Scientist: The target is a CBS domain-containing protein from Bacillota, possibly just one domain of it: MKSVKDIMTSDVSICHTNDQLSDAASMMKEKNVGAIPVCDDQGNLMGMVTDRDLVIRGYAAKKPDSTPIQQVMSDRMYSCTPDCSLEEASRIMAEHQVRRLPVVENGKLSGILSLGDLSTEEMSDHAAGVALQDISERPEVH

The starting antibody Fv, with its heavy chain (HC) and light chain (LC) each numbered sequentially, is: VH: EVQLQQSGTVLARPGTSVKMSCKASGYPLKEYATHWVKQRPGQGLEWIGSIHLSLRSINYKQKFKGKAKLTAVTSASTAYMEVNSLTNEDSAVYYCTRLTTPYDDSYWGQGTLVTVSA VL: DIQMTQTTSSLSASLGDRVTIGCRASQDISQSLNWYQQKPDGAVRLLIYYTDELASGVPSRFSGSGSGTHFSLTISNLEQEDIGTYFCHQFYTKRWTFGSGTKLEIK

Predicted starting complex, target first:
């Protein structure tokens, strides 16, 4: 049975808590993603920053581009471990309506699992199919 | 709506242990860090440690490693701290707390008073 | 661990005064610093978050400034209700640290 570590992206583009909102926006544009993990100097996962965070907590709140990411990022964390099953990962993504799930071991980021990674692998129809169908019925949101 | 409700006052003897609780309501406990803070009478706030269930992350201030033990039970929506080998220096109010994103609010339990005496 | 230093342990001032409370970090913490007020009954209230942002319901006579390693809390036009102890708090890392506190008294 395949696990998350077998299909995840382990070379993950991240932001540091002190990076600017504009750095996050540029990385989202370059990598074509809507969510980026945010880590501290020691590699601890501190949160996720999303394009929605940048719009709502950044732009709408009239924050300058130079605002540190930590001020706008999401600190609510849901993750899976490298040994997590693809079915469990699919359930977490469906429950939280996310396209990217951080893979964490002892508080440190090990990788990231995308909805695309799941769609290219054989998965249980019940759990995986529900997650993919629910998310894909929307305009692309990262 | 978000509340942290702590267990009641404890009178304890030296050398024993105390386990106190912090019940979280209004949010999913496992998805946020819960921090514990000590305050001796007339003294400042001293961070003890934190626990985050989803990240499987437990962090302690060095002096509390082995002295305090942090746990949490998702089904009970409750975080716990156990302090062992009690001495008079452990007599304090102990708080549990959580910050919100973007850190514009904080939630503090009401505190648990622990008094250690012979 | 990051040490947070409040060198002034108590401060005495008159009503209407402007007071400034300092806090220093042992390393660069960017702007990841909060200020709390603790009333004599022990209740802890967030005043300033992320160095200079005013928390909801806090009077505008409170303000914060600083960056990196040096931070300050300023209370303009001191009022009787401002009596209490003020703590700085770094959350730059998961391992939090508080300053030792500055007790504010009215002459």

Colleague: All structures and binding changes here are computed predictions for each variant, not measurements.

Scientist: Should I expect T to N at LC position 93, in CDR-L3, to boost binding?

Colleague: Yes, a boost is predicted. The threonine has no stable contact, whereas asparagine brushes the target's D40 and M46. Its amide may suit that partly polar spot, though such light contact explains little. This mutant becomes the template for further swaps.

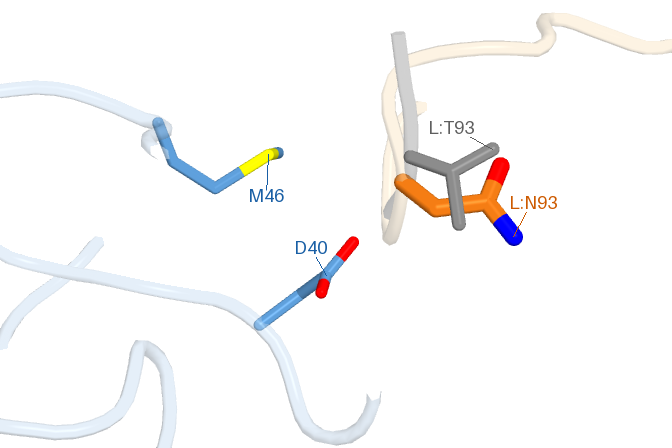
T to N at LC 93 near D40 and M46, with the old side chain gray, the new one orange and target residues blue. The close-ups each come from a single predicted structure, whose polar contacts are dashed; the description keeps to bonds found in a majority of the models.

Scientist: Is binding worse or better with Y to N at LC position 50, in CDR-L2?

Colleague: Better, in the prediction. Tyrosine lies against the target's helical Q70 and Q71 and hydrogen-bonds to their backbone. Asparagine touches only Q71, but LC Q31 gains a hydrogen bond to that residue. Perhaps the smaller side chain lets its neighbors settle around the glutamines. The template now carries N50 and N93.

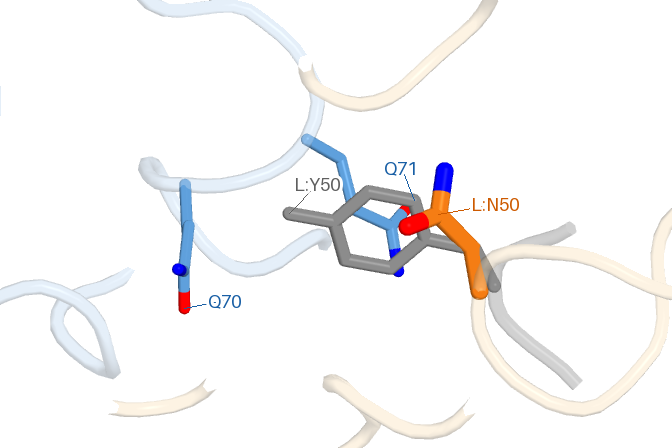
Y to N at LC 50, with target Q70 and Q71.

Scientist: Is a mutant with L to Y at HC position 55, S to G at HC 57 and F to L at LC 91 going to bind worse?

Colleague: Yes, far worse by prediction. In the template's CDR-H2, L55 nestles against target M77 and V104, and S57 grazes G107. In CDR-L3, F91 rests on Q70 and hydrogen-bonds to it through its own backbone. The mutant has no reliable docking arrangement, so I can't describe new contacts or blame one swap.

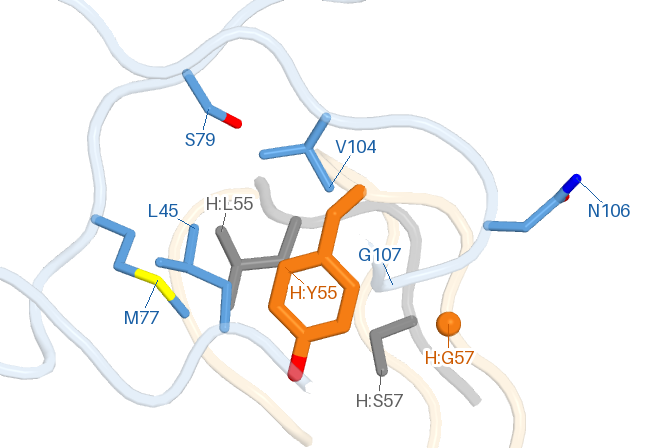
L to Y at HC 55 and S to G at HC 57, with target residues including M77, V104 and G107.

Scientist: Hypothetically, would L to F at HC position 99, S to N at LC 30 and Y to D at LC 92 together make binding worse or better?

Colleague: Worse is the forecast. HC 99, in CDR-H3, only skims target D75 either way. LC N30, in CDR-L1, meets target N18 more fully than serine does, but LC 92 gives up its packing on N18 for glancing contact with T17 and Q70. HC T101 gains a hydrogen bond to D75's backbone, while LC Q31 loses its bond to Q71. Those losses may outweigh the gains.

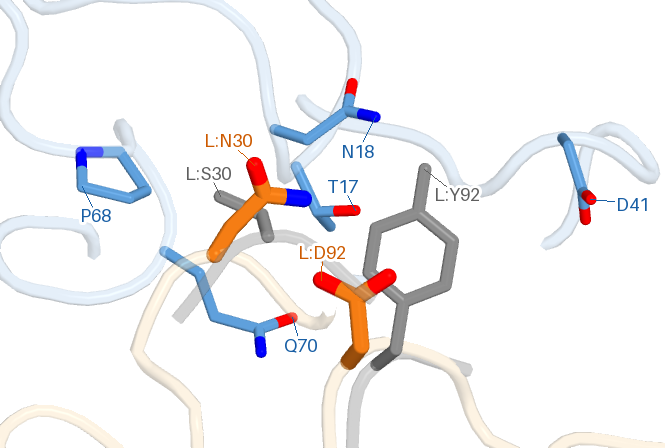
Y to D at LC 92 and S to N at LC 30, with target residues including T17, N18 and Q70.

Scientist: Should I expect Y to L at HC position 103, in CDR-H3, to improve binding?

Colleague: No, expect a decline. Tyrosine both leans on the target's helical R57 and hydrogen-bonds to it. Leucine, lacking the ring and hydroxyl, holds no lasting contact. HC T101 also loses its backbone hydrogen bond to target D75, suggesting that the effect spreads along the loop.

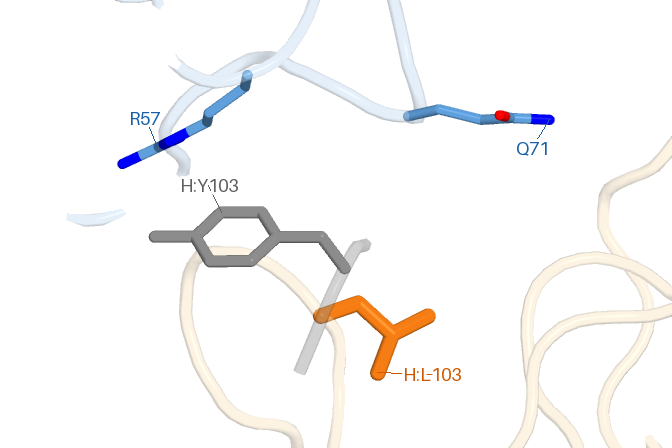
Y to L at HC 103, with target R57 and Q71.

Scientist: Is binding better or worse with P to S next door, at HC position 102?

Colleague: Predicted to be worse. Proline sits against target Q71, while serine lies against R57 instead. HC Y103 picks up contact with D75, but T101's backbone bond to D75 disappears again. Proline restricts the backbone, so it probably helps hold CDR-H3 in a useful shape.

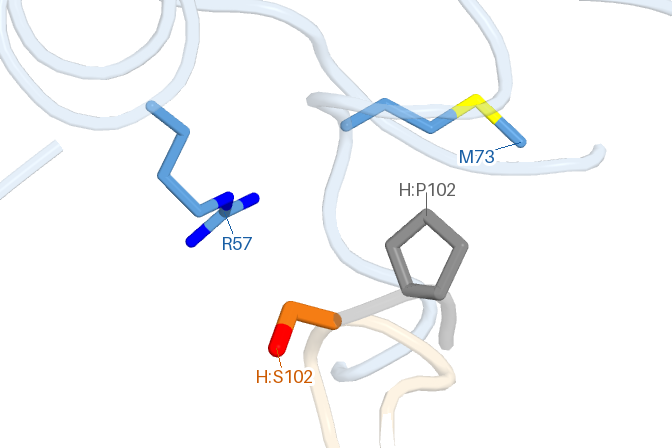
P to S at HC 102, with the old binder laid onto the new pose, near target R57 and M73.

Scientist: Is the mutant with just L to F at HC position 55 going to bind worse?

Colleague: Yes, the predicted drop is large. Leucine contacts target M77 and V104. Phenylalanine keeps M77, reaches L45 and M46 and makes a backbone-to-backbone bond with G107, but leaves V104. HC T101 meanwhile touches S74 and loses its backbone bond to D75. I infer that this hydrophobic patch fits leucine, and that a rigid ring shifts the binder despite touching more residues.

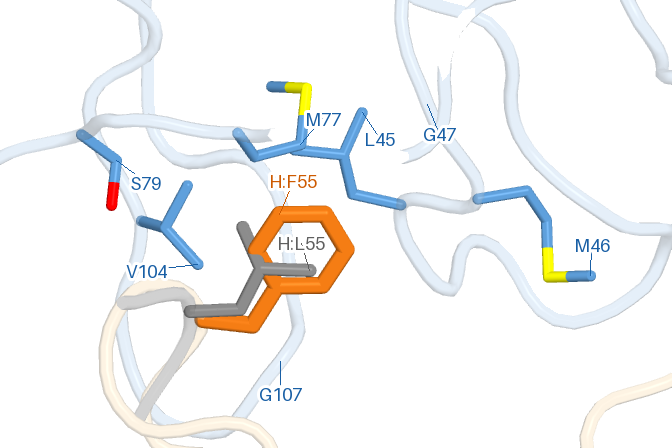
L to F at HC 55, with target residues including L45, M46, M77 and V104.

Scientist: Would E to W at HC position 31, in CDR-H1, hypothetically weaken or strengthen binding?

Colleague: Weaken it greatly, as modelled. Glutamate lies along target R76 and forms a salt bridge with it. Tryptophan keeps the backbone-to-backbone bond with M77 and spreads over M77, Y78 and H96, but abandons R76. New hydrogen bonds from HC S54 to S79, and contact between HC T101 and S74, don't compensate. The charge pair appears to matter more than added surface.

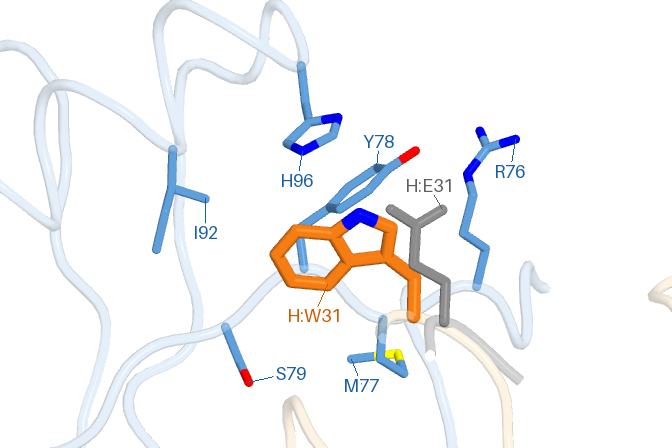
E to W at HC 31, with target residues including R76, M77, Y78 and H96.

Scientist: Should I expect a boost from S to W at LC position 30?

Colleague: No, expect about the same binding. Serine only grazes target N18 and P68, while tryptophan rests on N18. This position seems peripheral enough to take a large ring without profiting from it. The template keeps serine.

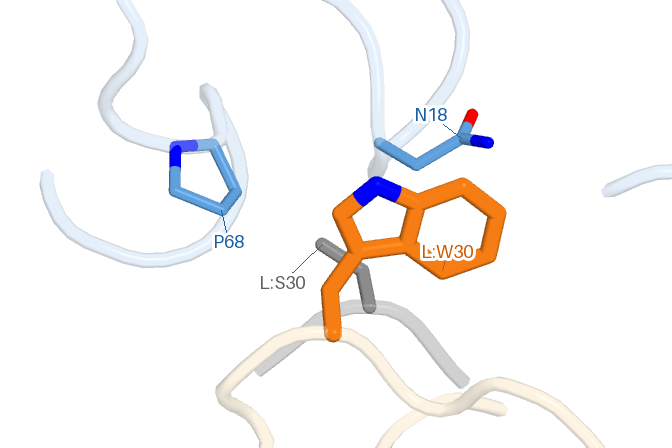
S to W at LC 30, with target N18 and P68.

Scientist: Is binding worse or better with F to Y at LC position 91?

Colleague: Neither; it is predicted to be essentially unchanged. Both residues lie against target Q70 and bond to it through their backbone. The added hydroxyl finds no target partner, which may be why it adds nothing. Phenylalanine stays.

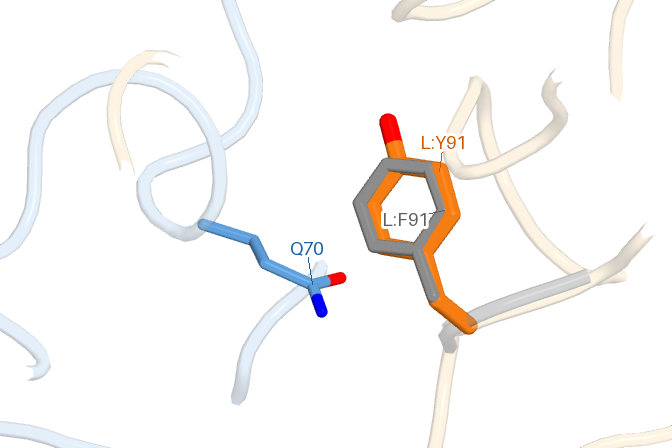
F to Y at LC 91, with target Q70.

Scientist: Will a mutant combining L to Y at HC position 55, F to L at LC 91 and K to R at LC 94 bind worse?

Colleague: Yes, much worse in the model. The template's K94, in CDR-L3, touches target N44 and M46 and hydrogen-bonds to L45's backbone, while L55 covers M77 and V104 and F91 holds Q70. The mutant has no dependable pose to compare. Tyrosine at HC 55 is a suspect, given phenylalanine's result there, but both mutants containing it also carry leucine at LC 91.

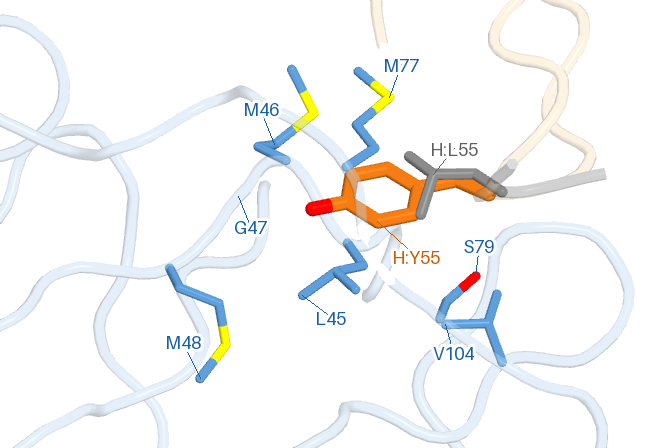
L to Y at HC 55, with target residues including L45, M77 and V104.

Scientist: Suppose we combine R to K at HC position 56, S to L at LC 32 and Y to P at LC 92. Worse or better?

Colleague: Far worse, by prediction. HC K56, in CDR-H2, touches target T81 just as arginine does. LC L32, in CDR-L1, replaces serine's hydrogen bond to Q70 with simple packing, and P92 leaves N18 and only skims Q70. LC F91 loses Q70 altogether. HC T101 loses its backbone bond to D75, though it gains contact with S74, as Y103 does with D75. Disruption around Q70 is a plausible cause, but no swap is isolated.

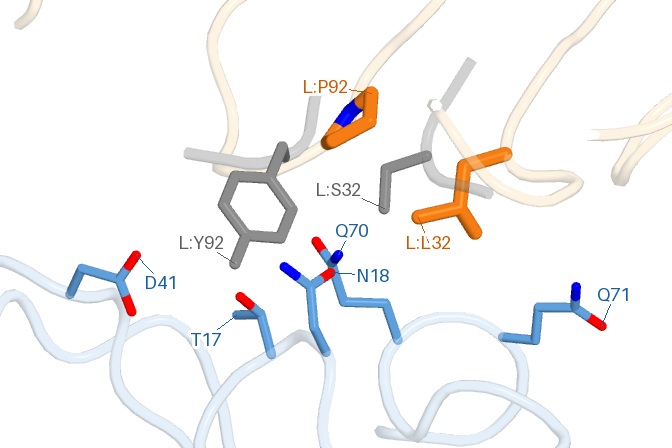
Y to P at LC 92 and S to L at LC 32, with target residues including N18, Q70 and Q71.

Scientist: Should I expect Y to D at LC position 92, on its own, to help binding?

Colleague: No, a decline is predicted. Aspartate hydrogen-bonds to target N18, but the tyrosine's packing there is gone. The broad ring seems worth more than that bond, and a negative charge may be unwelcome near target D41. This swap could also account for some of the decline in the earlier triple mutant containing it.

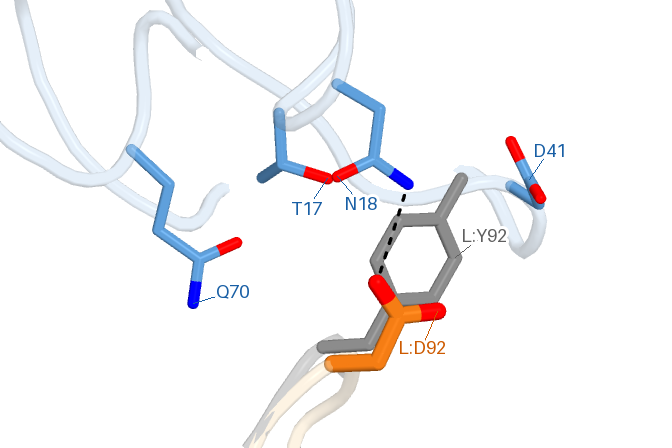
Y to D at LC 92, with target T17, N18, D41 and Q70.

Scientist: Is binding worse or better with T to G at HC position 101, in CDR-H3?

Colleague: Expected to be worse. Threonine sits against target D75 and hydrogen-bonds to it through both side chain and backbone, whereas glycine keeps no steady contact. Elsewhere, HC L55 reaches L45, and HC R56 and Y103 bond to the backbones of G107 and V72 respectively, while LC K94 loses its bond to L45. That rearrangement suggests threonine anchors the loop.

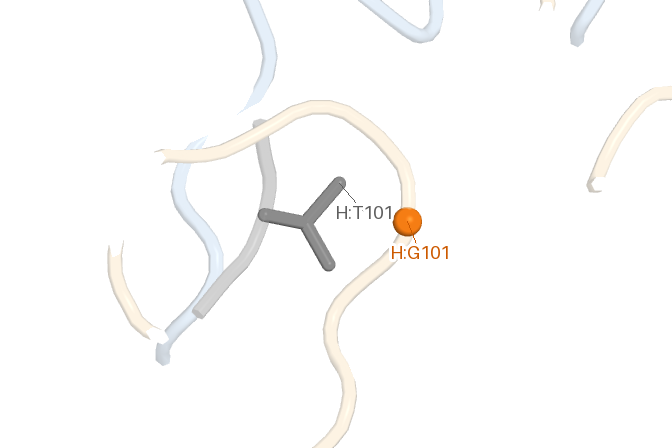
T to G at HC 101, with the old binder laid onto the new pose and no target residue close enough to draw.

Scientist: Is a mutant with R to G at HC position 56, S to A at HC 57 and K to V at LC 94 going to bind worse?

Colleague: No, it is predicted to bind better. HC 56 gives up target T81, and both G56 and A57 lightly touch the loop at N106 and G107, where serine grazes only G107. LC V94 keeps lysine's contact with N44, drops M46 and the bond to L45, and bonds through its backbone to D40. Shorter side chains may let both binder loops sit closer, though the credit can't be divided. All three swaps enter the template.

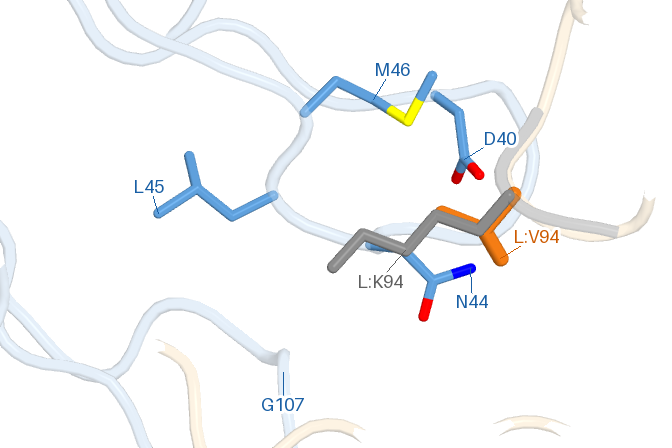
K to V at LC 94, with target residues including D40, N44, L45 and M46.

Scientist: Which design is best overall?

Colleague: That one, carrying HC G56 and A57 with LC N50, N93 and V94. It has a confidently modelled interface and is predicted to bind far better than the start: VH: EVQLQQSGTVLARPGTSVKMSCKASGYPLKEYATHWVKQRPGQGLEWIGSIHLSLGAINYKQKFKGKAKLTAVTSASTAYMEVNSLTNEDSAVYYCTRLTTPYDDSYWGQGTLVTVSA VL: DIQMTQTTSSLSASLGDRVTIGCRASQDISQSLNWYQQKPDGAVRLLIYNTDELASGVPSRFSGSGSGTHFSLTISNLEQEDIGTYFCHQFYNVRWTFGSGTKLEIK

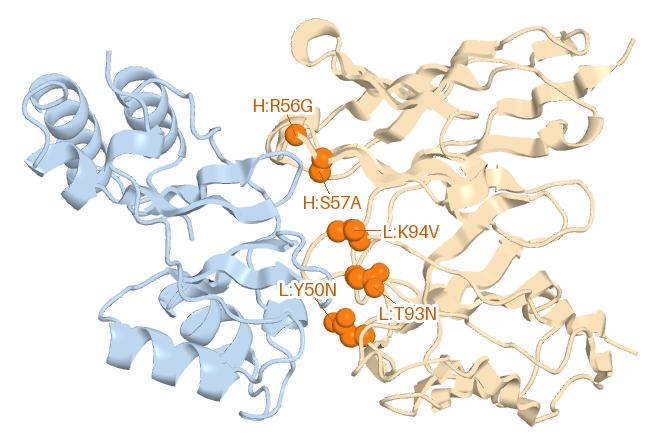
The final complex, with the target pale blue, the binder pale orange and side chains that differ from the start as orange spheres.

Scientist: So what does this target want from a binder?

Colleague: On the HC, the predictions favor an acidic residue at 31 for target R76, leucine at 55 for M77 and V104, and threonine at 101 to hydrogen-bond with D75, followed by proline and tyrosine. Small residues at HC 56 and 57 do well, at least together with LC V94.

On the LC, they favor polar side chains around target Q70 and Q71, namely Q31, S32 and N50, plus either phenylalanine or tyrosine at 91. Tyrosine at 92 and asparagine at 93 suit the target's N18, D40 and D41, while position 30 tolerates bulk without benefit.

They argue against aromatic rings at HC 31 or 55, aspartate at LC 92, and swaps that loosen CDR-H3's hold on D75.